Scientist: The target is the bacterial DNA-binding transcriptional regulator BolA: MSGLAELIAERLATLEPVYVELDDDSAAHAGHPGAAGGAGHFSVTIVSHCFSGAPRLARHRAVLDRVADLIPHPVHALAIRAYTPDEYFPAHERTAR

The starting antibody Fv is: VH: QVQLQESGPGLVKPSETLSLTCTVSGFSISKYLLHWVRQAPGKGLEWLGVISMTKETYYNTPFTSRLTISVDTSKNQFSLKLSSVTAADTAVYYCARLTYTPRIHWGQGTLVTVSS VL: EIVLTQSPDFQSVTPKEKVTITCRASQSVDDSLHWYQQKPDQSPKLLIKHASTLQSGIPSRFSGSGSGTDFTLTINSLEAEDAATYYCQQKEFFPFTFGQGTKLEIK

Here is the predicted structure of the unmutated complex.
């Protein structure tokens, strides 16, 4: 899945993430034949300043918009956890952003 | 093949600055969170801090005044500086990529002893 | 910060016995609880991610369970090579934290 995971990460780069972790959950769903046909199950944790002031739904939409053409194929499911740096790193940096 | 390798002086005098470099091959450091973790002899693991893909740094609370993590993307290296060291800073220091996809990788660790 | 408390700190065990190690978090970490094995003079080795997902190359005698605040690492039919120190780690909230460790020795 390095090719698909790399593509997803590349699409999400336009959100200028401080951190992104993409986890391929397809193996955990191996007992679910309905995921056949190359569709994958992914989880993403994405941390970006661009989510500042945005409610959860708006963050979710921003992420989905970057990969919309990949859903539902080859990306069958995408679980999204979207944070600002202050939410994810509460005792964060002493340096300027 | 992914490899992380710590290097630097094994002995540092009290009150001086401990300085280590992690040399990385097999992936671009600009695409991952990069961690430093240490372990005092006979003790547990202690997370020190991380540098982000945007070069922002996040430090564990006890180290916020003494720790600096930096990156040199042209050399695919990242570094740790810990100022004003004491004997309590004697430890094995690890650099690590702790992202499960594609997989977690730790460096082999390097012992730094703080002693006169 | 989230404190992870392991139990026991130390256990001397006979080969082929079942070993259970617990990890309790000071607040919920959902399933973002991971188990490492560390042998002397080696870097930590990931055994289980997300509470229960066994990593490739790890023997099936290792398993994990739990969610929220209470987690368990189980070694069914301990082997001599399993003598090591075991750590839990949480990655739900920064700073990432580790438990204090559980040392297993062979009797």
């Amino acid at each position: 899945m390095s090719g698909l995971a790399e593509l997803i990460a590349e699409r999400l780069a336009t959100l200028e993430p401080v951190y992104v972790e993409l986890d391929d959950d397809s193996a955990a769903h191996a007992g679910h034949p309905g995921a056949a046909g190359g569709a994958g199950h992914f989880s993403v944790t994405i941390v970006s300043h661009c989510f500042s002031g945005a409610p959860r739904l708006a963050r979710h939409r921003a992420v989905l918009d970057r990969v919309a053409d990949l859903i539902p194929h080859p990306v069958h499911a995408l679980a999204i956890r979207a944070y600002t740096p202050d939410e994810y790193f509460p005792a964060h940096e002493r340096t300027a952003r | 093949q992914v490899q992380l390798q710590e290097s630097g002086p094994g002995l540092v005098k009290p009150s001086e600055t401990l300085s280590l470099t992690c040399t990385v091959s097999g992936f671009s450091i600009s695409k991952y969170l990069l961690h430093w973790v240490r372990q005092a002899p006979g003790k547990g693991l202690e997370w020190l801090g991380v540098i982000s893909m945007t070069k922002e740094t996040y430090y564990n609370t006890p180290f916020t005044s003494r720790l600096t993590i930096s990156v040199d993307t042209s050399k695919n290296q990242f570094s740790l500086k810990l100022s004003s060291v004491t004997a309590a800073d004697t430890a094995v220091y690890y650099c690590a990529r702790l992202t499960y996809t594609p997989r977690i990788h730790w460096g082999q660790g390097t012992l730094v002893t703080v002693s006169s | 910060e989230i404190v992870l408390t392991q139990s026991p700190d130390f256990q001397s065990v006979t080969p082929k016995e079942k070993v259970t190690i617990t990890c309790r978090a000071s607040q919920s970490v959902d399933d973002s609880l991971h188990w490492y094995q560390q042998k002397p003079d080696q870097s930590p080795k990931l055994l289980i991610k997300h509470a229960s997902t066994l990593q490739s190359g790890i023997p099936s005698r290792f398993s994990g369970s739990g969610s929220g605040t209470d987690f368990t690492l189980t070694i069914n039919s301990l082997e001599a090579e399993d003598a090591a120190t075991y750590y839990c780690q949480q990655k739900e909230f920064f700073p990432f934290t580790f438990g204090q460790g559980t040392k297993l020795e062979i009797k």

Colleague: All structures and changes in binding here are computed, and none is measured.

Scientist: With each chain numbered sequentially, the first candidate is VH E56D/Y58S/T101R with VL H50K. What do the old residues touch, and how does it fare?

Colleague: VH E56 hydrogen-bonds to target H49, VH Y58 rests on target F89, VH T101 bonds to the backbone of target L22 and D24, and VL H50 bonds to target D23. Computed binding goes down sharply. No reliable pose emerges, so the loss cannot be traced to one mutation.

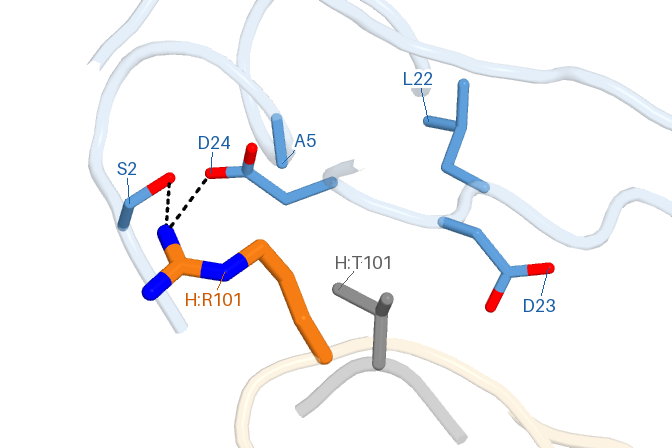
VH T101R is shown with target L22, D23 and D24, the old side chain gray, the new one orange and target residues blue. The close-ups each come from a single predicted structure, whose polar contacts are dashed; the text counts only contacts that most of the models share.

Scientist: What about VH L33W/T57H/Y58W/T99H? VH L33, Y58 and T99 lie against target Y19, F89 and E21 respectively, while VH T57 has no lasting partner.

Colleague: It underperforms in silico. The larger rings might crowd the interface, but their placement is too uncertain to tell.

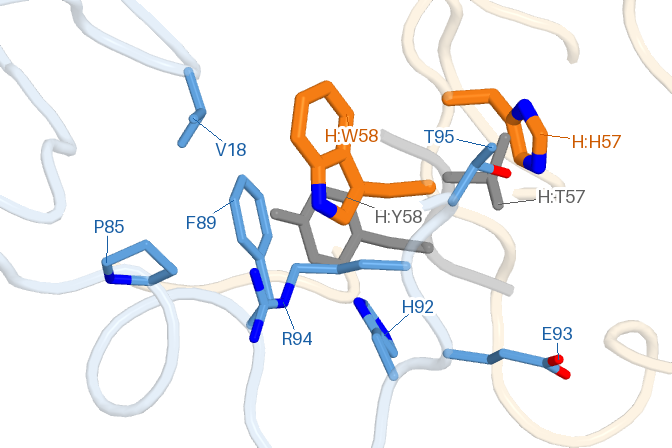
VH Y58W/T57H is shown with target V18, F89 and H92.

Scientist: VH L33F/S52F with VL K49R/F94Y? The VH residues touch target Y19 and V18, VL K49 forms a salt bridge with target D23, and VL F94 meets target F89.

Colleague: This is predicted to bind much more weakly, with no dependable pose. Replacing a small serine with phenylalanine adds the most bulk, making VH 52 one suspect.

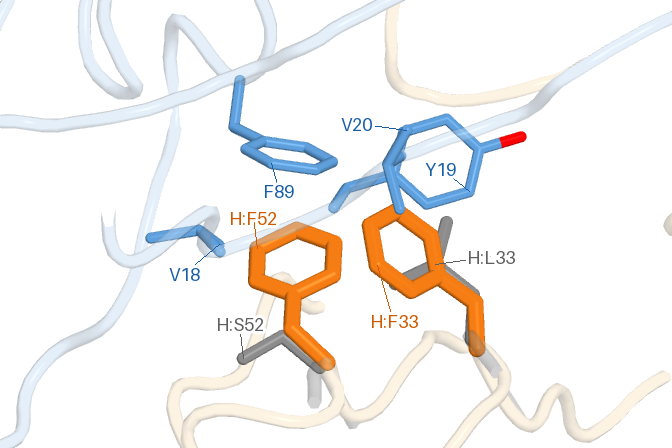
VH L33F/S52F is overlaid on the parent's pose with target V18 and Y19.

Scientist: And VH E56N/Y58I, at the contacts with target H49 and F89?

Colleague: It comes out far behind in the prediction. The geometry is unresolved, but the pair gives up a negative charge and an aromatic ring, and either could matter.

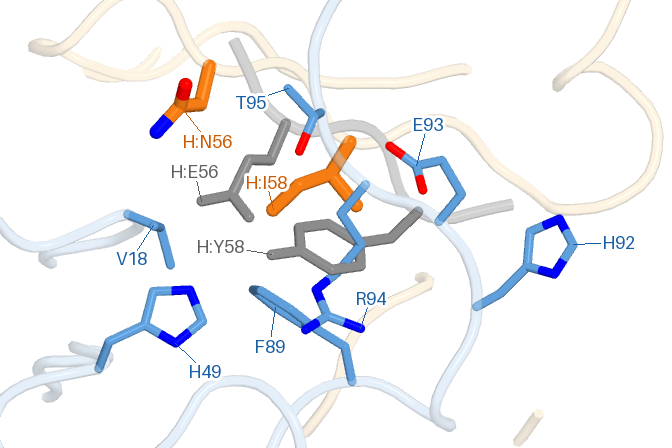
VH E56N/Y58I appears with target H49 and F89.

Scientist: Next is VH K31D/T54V/E56Y/Y100V. VH K31 has no regular contact, VH T54 grazes target E16, P17 and V18, VH E56 bonds to target H49, and VH Y100 leans on target E21.

Colleague: The set is predicted to impair binding. Without a trustworthy pose, the contacts offer no explanation.

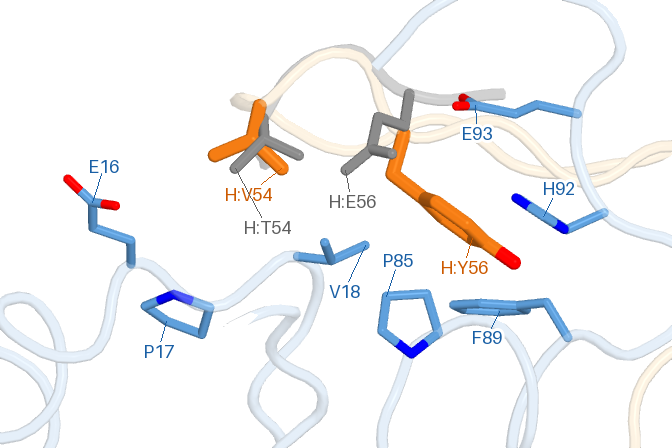
VH T54V/E56Y is overlaid on the parent's pose with target V18, P85 and F89.

Scientist: How about VH L33G/E56H, where the parent touches target Y19 and H49?

Colleague: Computed binding goes down. The complex is poorly defined, though glycine leaves no side chain to cover target Y19, which may contribute.

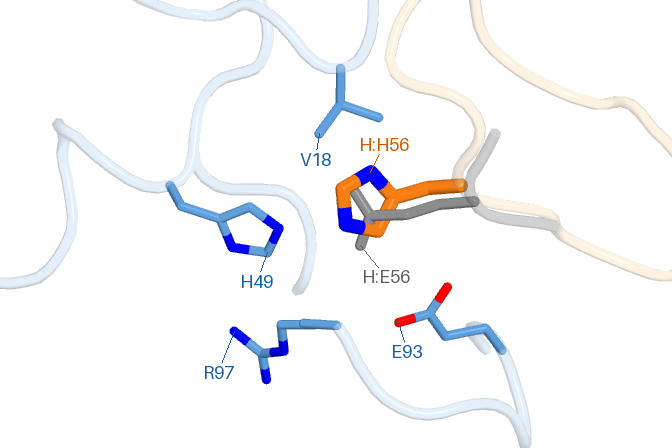
VH E56H is overlaid on the parent's pose with target V18 and H49.

Scientist: VH S52F/Y58T changes the CDR-H2 residues against target V18 and F89. What happens?

Colleague: It underperforms badly in silico and has no convincing pose. Both enlarging VH 52 and removing the ring at VH 58 feature in earlier large losses, so either could be responsible.

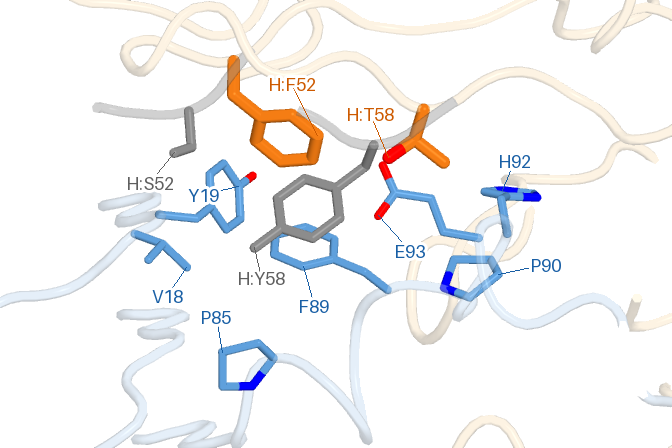
VH S52F/Y58T appears with target V18, Y19 and F89.

Scientist: And VH T54R/T57R? The first threonine only brushes target E16 to V18, and the second has no consistent contact.

Colleague: Predicted binding is about unchanged, so the parent stays. VH R54 lies against target E16 and V18, and VH R57 reaches target R97. These contacts may be too exposed to repay the cost of ordering long, flexible side chains.

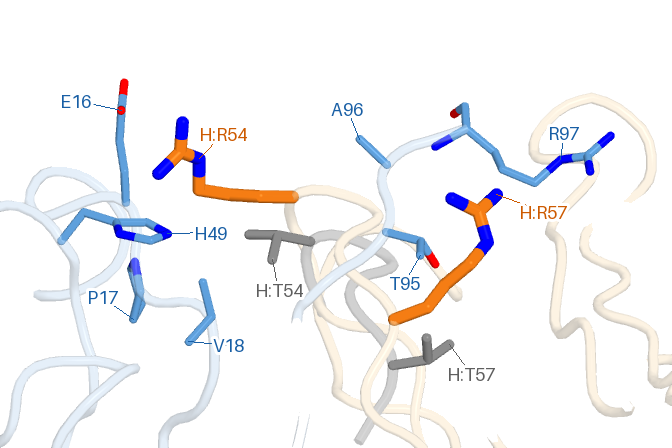
VH T54R/T57R is shown with target E16, V18 and R97.

Scientist: What of VH S30T/L33Y/T54L/E56F? VH S30 has no steady partner, VH L33 covers target Y19, VH T54 skims target E16 to V18, and VH E56 bonds to target H49.

Colleague: It is predicted to bind more weakly. Added hydrophobic bulk does not help in this combination, and the pose is too doubtful to show why.

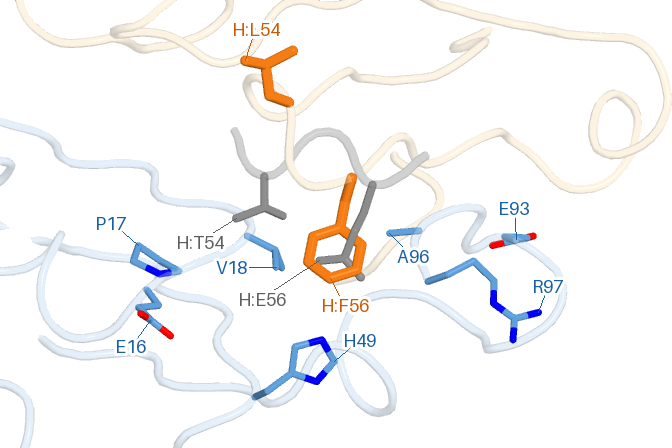
VH T54L/E56F appears with target E16, V18 and H49.

Scientist: Then VH S52K/T57A/Y58N with VL F94E? VH S52 touches target V18, VH T57 is unengaged, and VH Y58 and VL F94 both meet target F89.

Colleague: Computed binding goes down steeply, with no settled pose. Swapping the rings around target F89 for polar groups could be costly, as could placing a long, charged lysine beside target V18.

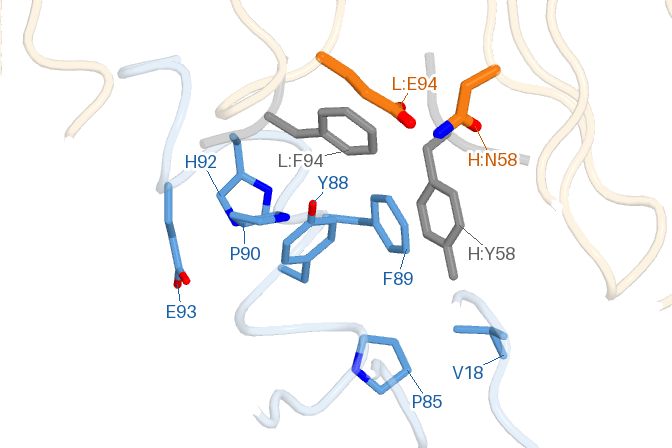
VL F94E and VH Y58N are shown with target Y88, F89 and H92.

Scientist: How about VH L33D/S52G, at the contacts with target Y19 and V18?

Colleague: It comes out ahead in the prediction and becomes the parent. VH D33 still touches target Y19 and adds a hydrogen bond to the backbone of target V20, while VH G52 only grazes target V18. The pose shifts, bringing VL F96 against target Y19 and VH E56 against target V18. Glycine may make room while aspartate anchors the target strand, but their effects are not separated.

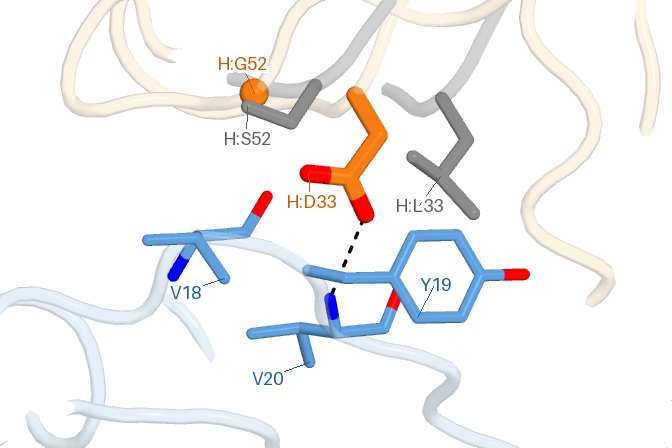
VH L33D/S52G appears with target V18, Y19 and V20.

Scientist: Next is VH E56Y/L98E/Y100V with VL F94G. VH E56 now contacts target V18 and H49, VH L98 has no firm contact, VH Y100 leans on target E21, and VL F94 touches target F89 and H92.

Colleague: This is predicted to bind more tightly, and all four mutations carry into the new parent. In a shifted pose, VH Y56 spreads over target V18, P85 and F89, a nonpolar patch suited to a ring. VH V100 meets target L22, and VL G94 makes a backbone-to-backbone hydrogen bond with target Y88. Such gains apparently outweigh placing VH E98 near the like charge of target E21 and losing the bond from VL H50 to target D23. VH E56Y/Y100V also belongs to an earlier losing set, so context seems to matter.

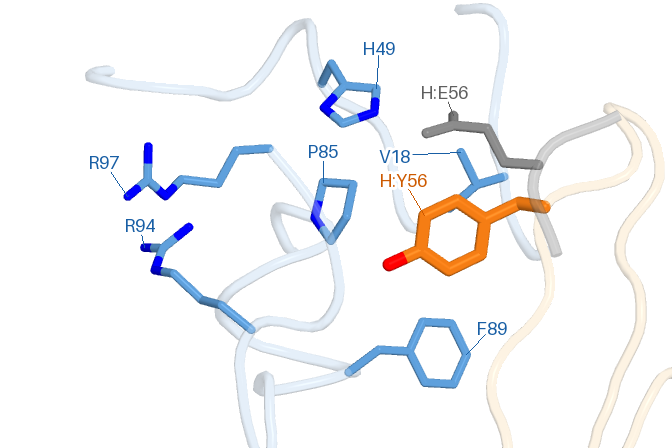
VH E56Y is shown with target V18, H49, P85 and F89.

Scientist: And VH D33Y/T54G/K55S/E98L? VH D33 holds target Y19 and V20, VH T54 skims target E16 to V18, VH K55 has no stable partner, and VH E98 sits against target E21.

Colleague: It comes out behind in the prediction, despite removing the like-charge pairing. VH Y33 keeps the backbone bond and touches target V18 to V20, but the pose moves, and VH H35, V50 and M53 lose target Y19, F89 and V20 respectively. That lost packing may outweigh any relief.

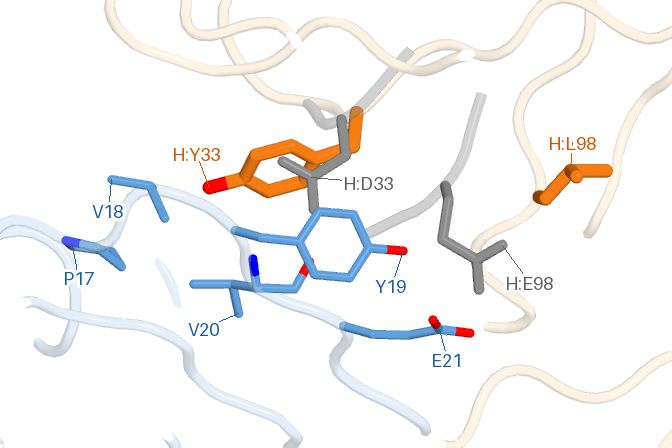
VH D33Y/E98L appears with target Y19, V20 and E21.

Scientist: What about VH G52L/T54G/Y56F with VL D31T? VH G52 and T54 both brush target V18, VH Y56 covers the nonpolar patch, and VL D31 forms a salt bridge with target R81.

Colleague: It is predicted to impair binding severely, leaving no credible pose. Crowding at VH 52 would fit every enlargement tried there, though losing the salt bridge could also count.

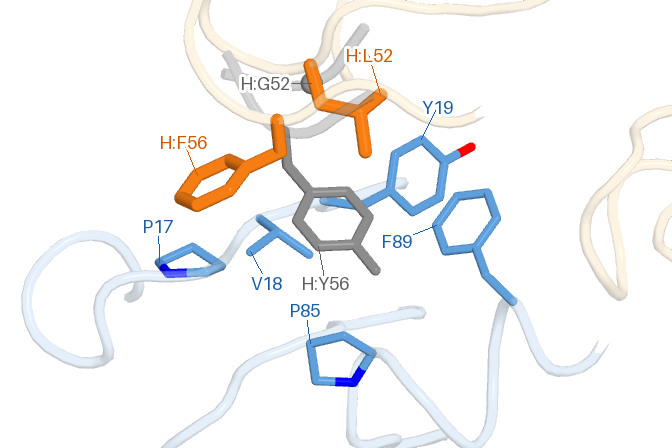
VH G52L/Y56F is shown with target V18, P85 and F89.

Scientist: VH D33Y/M53R? The aspartate engages target Y19 and V20, and the methionine rests on target V20.

Colleague: Computed binding goes down. VH Y33 retains the backbone bond, while VH R53 scarcely reaches target A13 and P17. The pose changes and VH H35 and V50 leave target Y19, suggesting a looser fit around that ring.

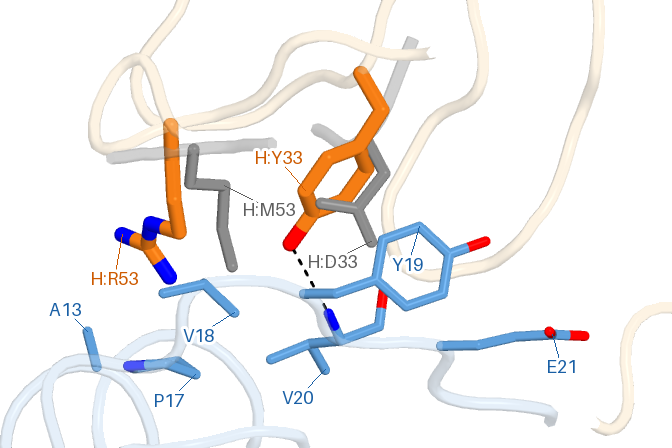
VH D33Y/M53R appears with target A13, P17, Y19 and V20.

Scientist: And VH D33Y with VL F96Y? Both old residues touch target Y19, and VL F96 also meets target Y88 and F89.

Colleague: It underperforms in silico. VL Y96 hydrogen-bonds to target Y88 but gives up target Y19 and F89. VH Y33 keeps its backbone bond, yet every candidate with VH D33Y shifts and parts VH H35 from target Y19. The larger ring may displace its neighbours, although it is never tested alone.

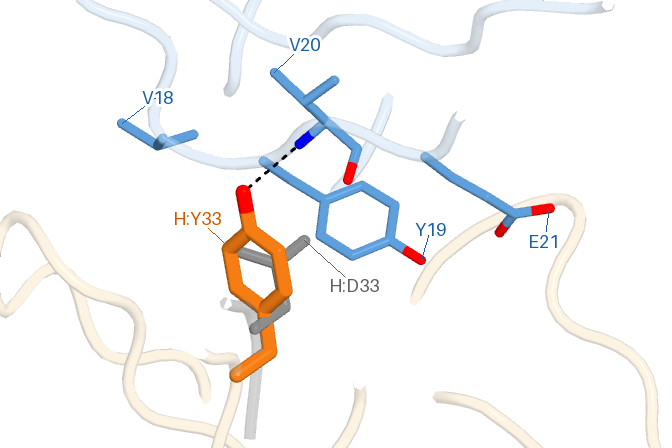
VH D33Y is shown with target V18, Y19 and V20.

Scientist: How does VH M53R with VL F93T fare? VH M53 rests on target V20, and VL F93 on target Y88 and P90.

Colleague: It comes out about level in the prediction, and the parent is kept. VH R53 maintains contact with target V20, VL T93 bonds to the backbone of target E87 and Y88, and VH Y58 loses its bond to target H92. Gains and losses may roughly cancel.

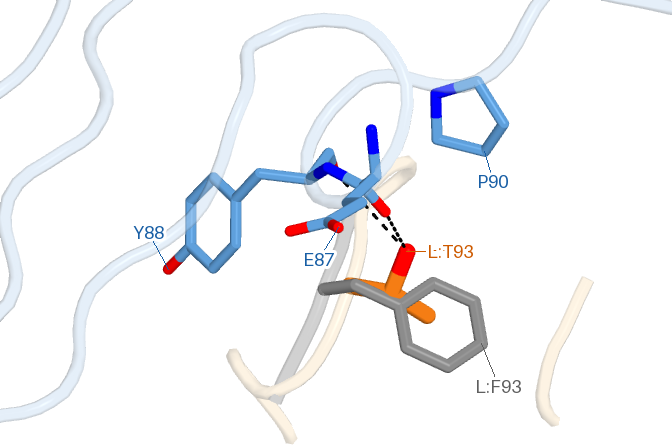
VL F93T appears with target E87, Y88 and P90.

Scientist: Which design is best overall?

Colleague: The one carrying VH L33D/S52G/E56Y/L98E/Y100V and VL F94G. It is predicted to bind much more tightly than the start, with moderate confidence in the modelled interface. Its sequence is: VH: QVQLQESGPGLVKPSETLSLTCTVSGFSISKYDLHWVRQAPGKGLEWLGVIGMTKYTYYNTPFTSRLTISVDTSKNQFSLKLSSVTAADTAVYYCARETVTPRIHWGQGTLVTVSS VL: EIVLTQSPDFQSVTPKEKVTITCRASQSVDDSLHWYQQKPDQSPKLLIKHASTLQSGIPSRFSGSGSGTDFTLTINSLEAEDAATYYCQQKEFGPFTFGQGTKLEIK

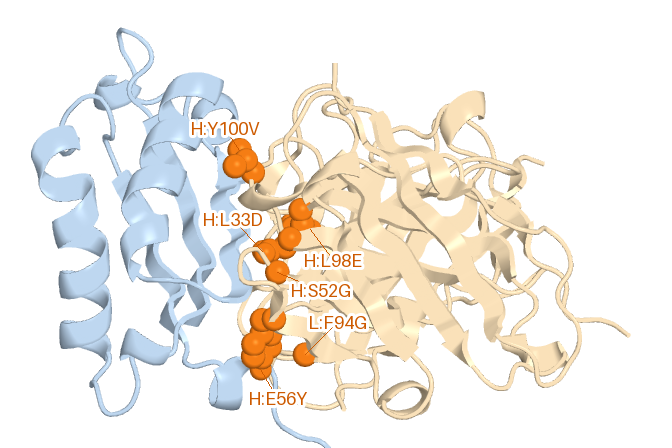
The final complex shows the target in pale blue and the binder in pale orange, with side chains that differ from the start as orange spheres.

Scientist: So what does this target want from a binder?

Colleague: The predictions favor hydrogen bonds along its backbone, from VH D33 to target V20, VH T99 and T101 to target L22, and VL G94 to target Y88. They favor rings at VH 56, VH 58 and VL 96 around target F89, with VH H35, VH V50 and VL F96 gathered on target Y19. Complementary charges complete the site, with VL K49 and K91 facing target E21, VL K49 also facing target D23, and VL D31 facing target R81.

They also favor a tiny residue at VH 52 together with a short hydrogen-bond acceptor at VH 33. They argue against bulk at VH 52, rings at VH 33 and removing the ring at VH 58, while arginines at VH 54 and 57 bring no clear gain. Every candidate combines mutations, so these preferences remain inferences from recurring patterns.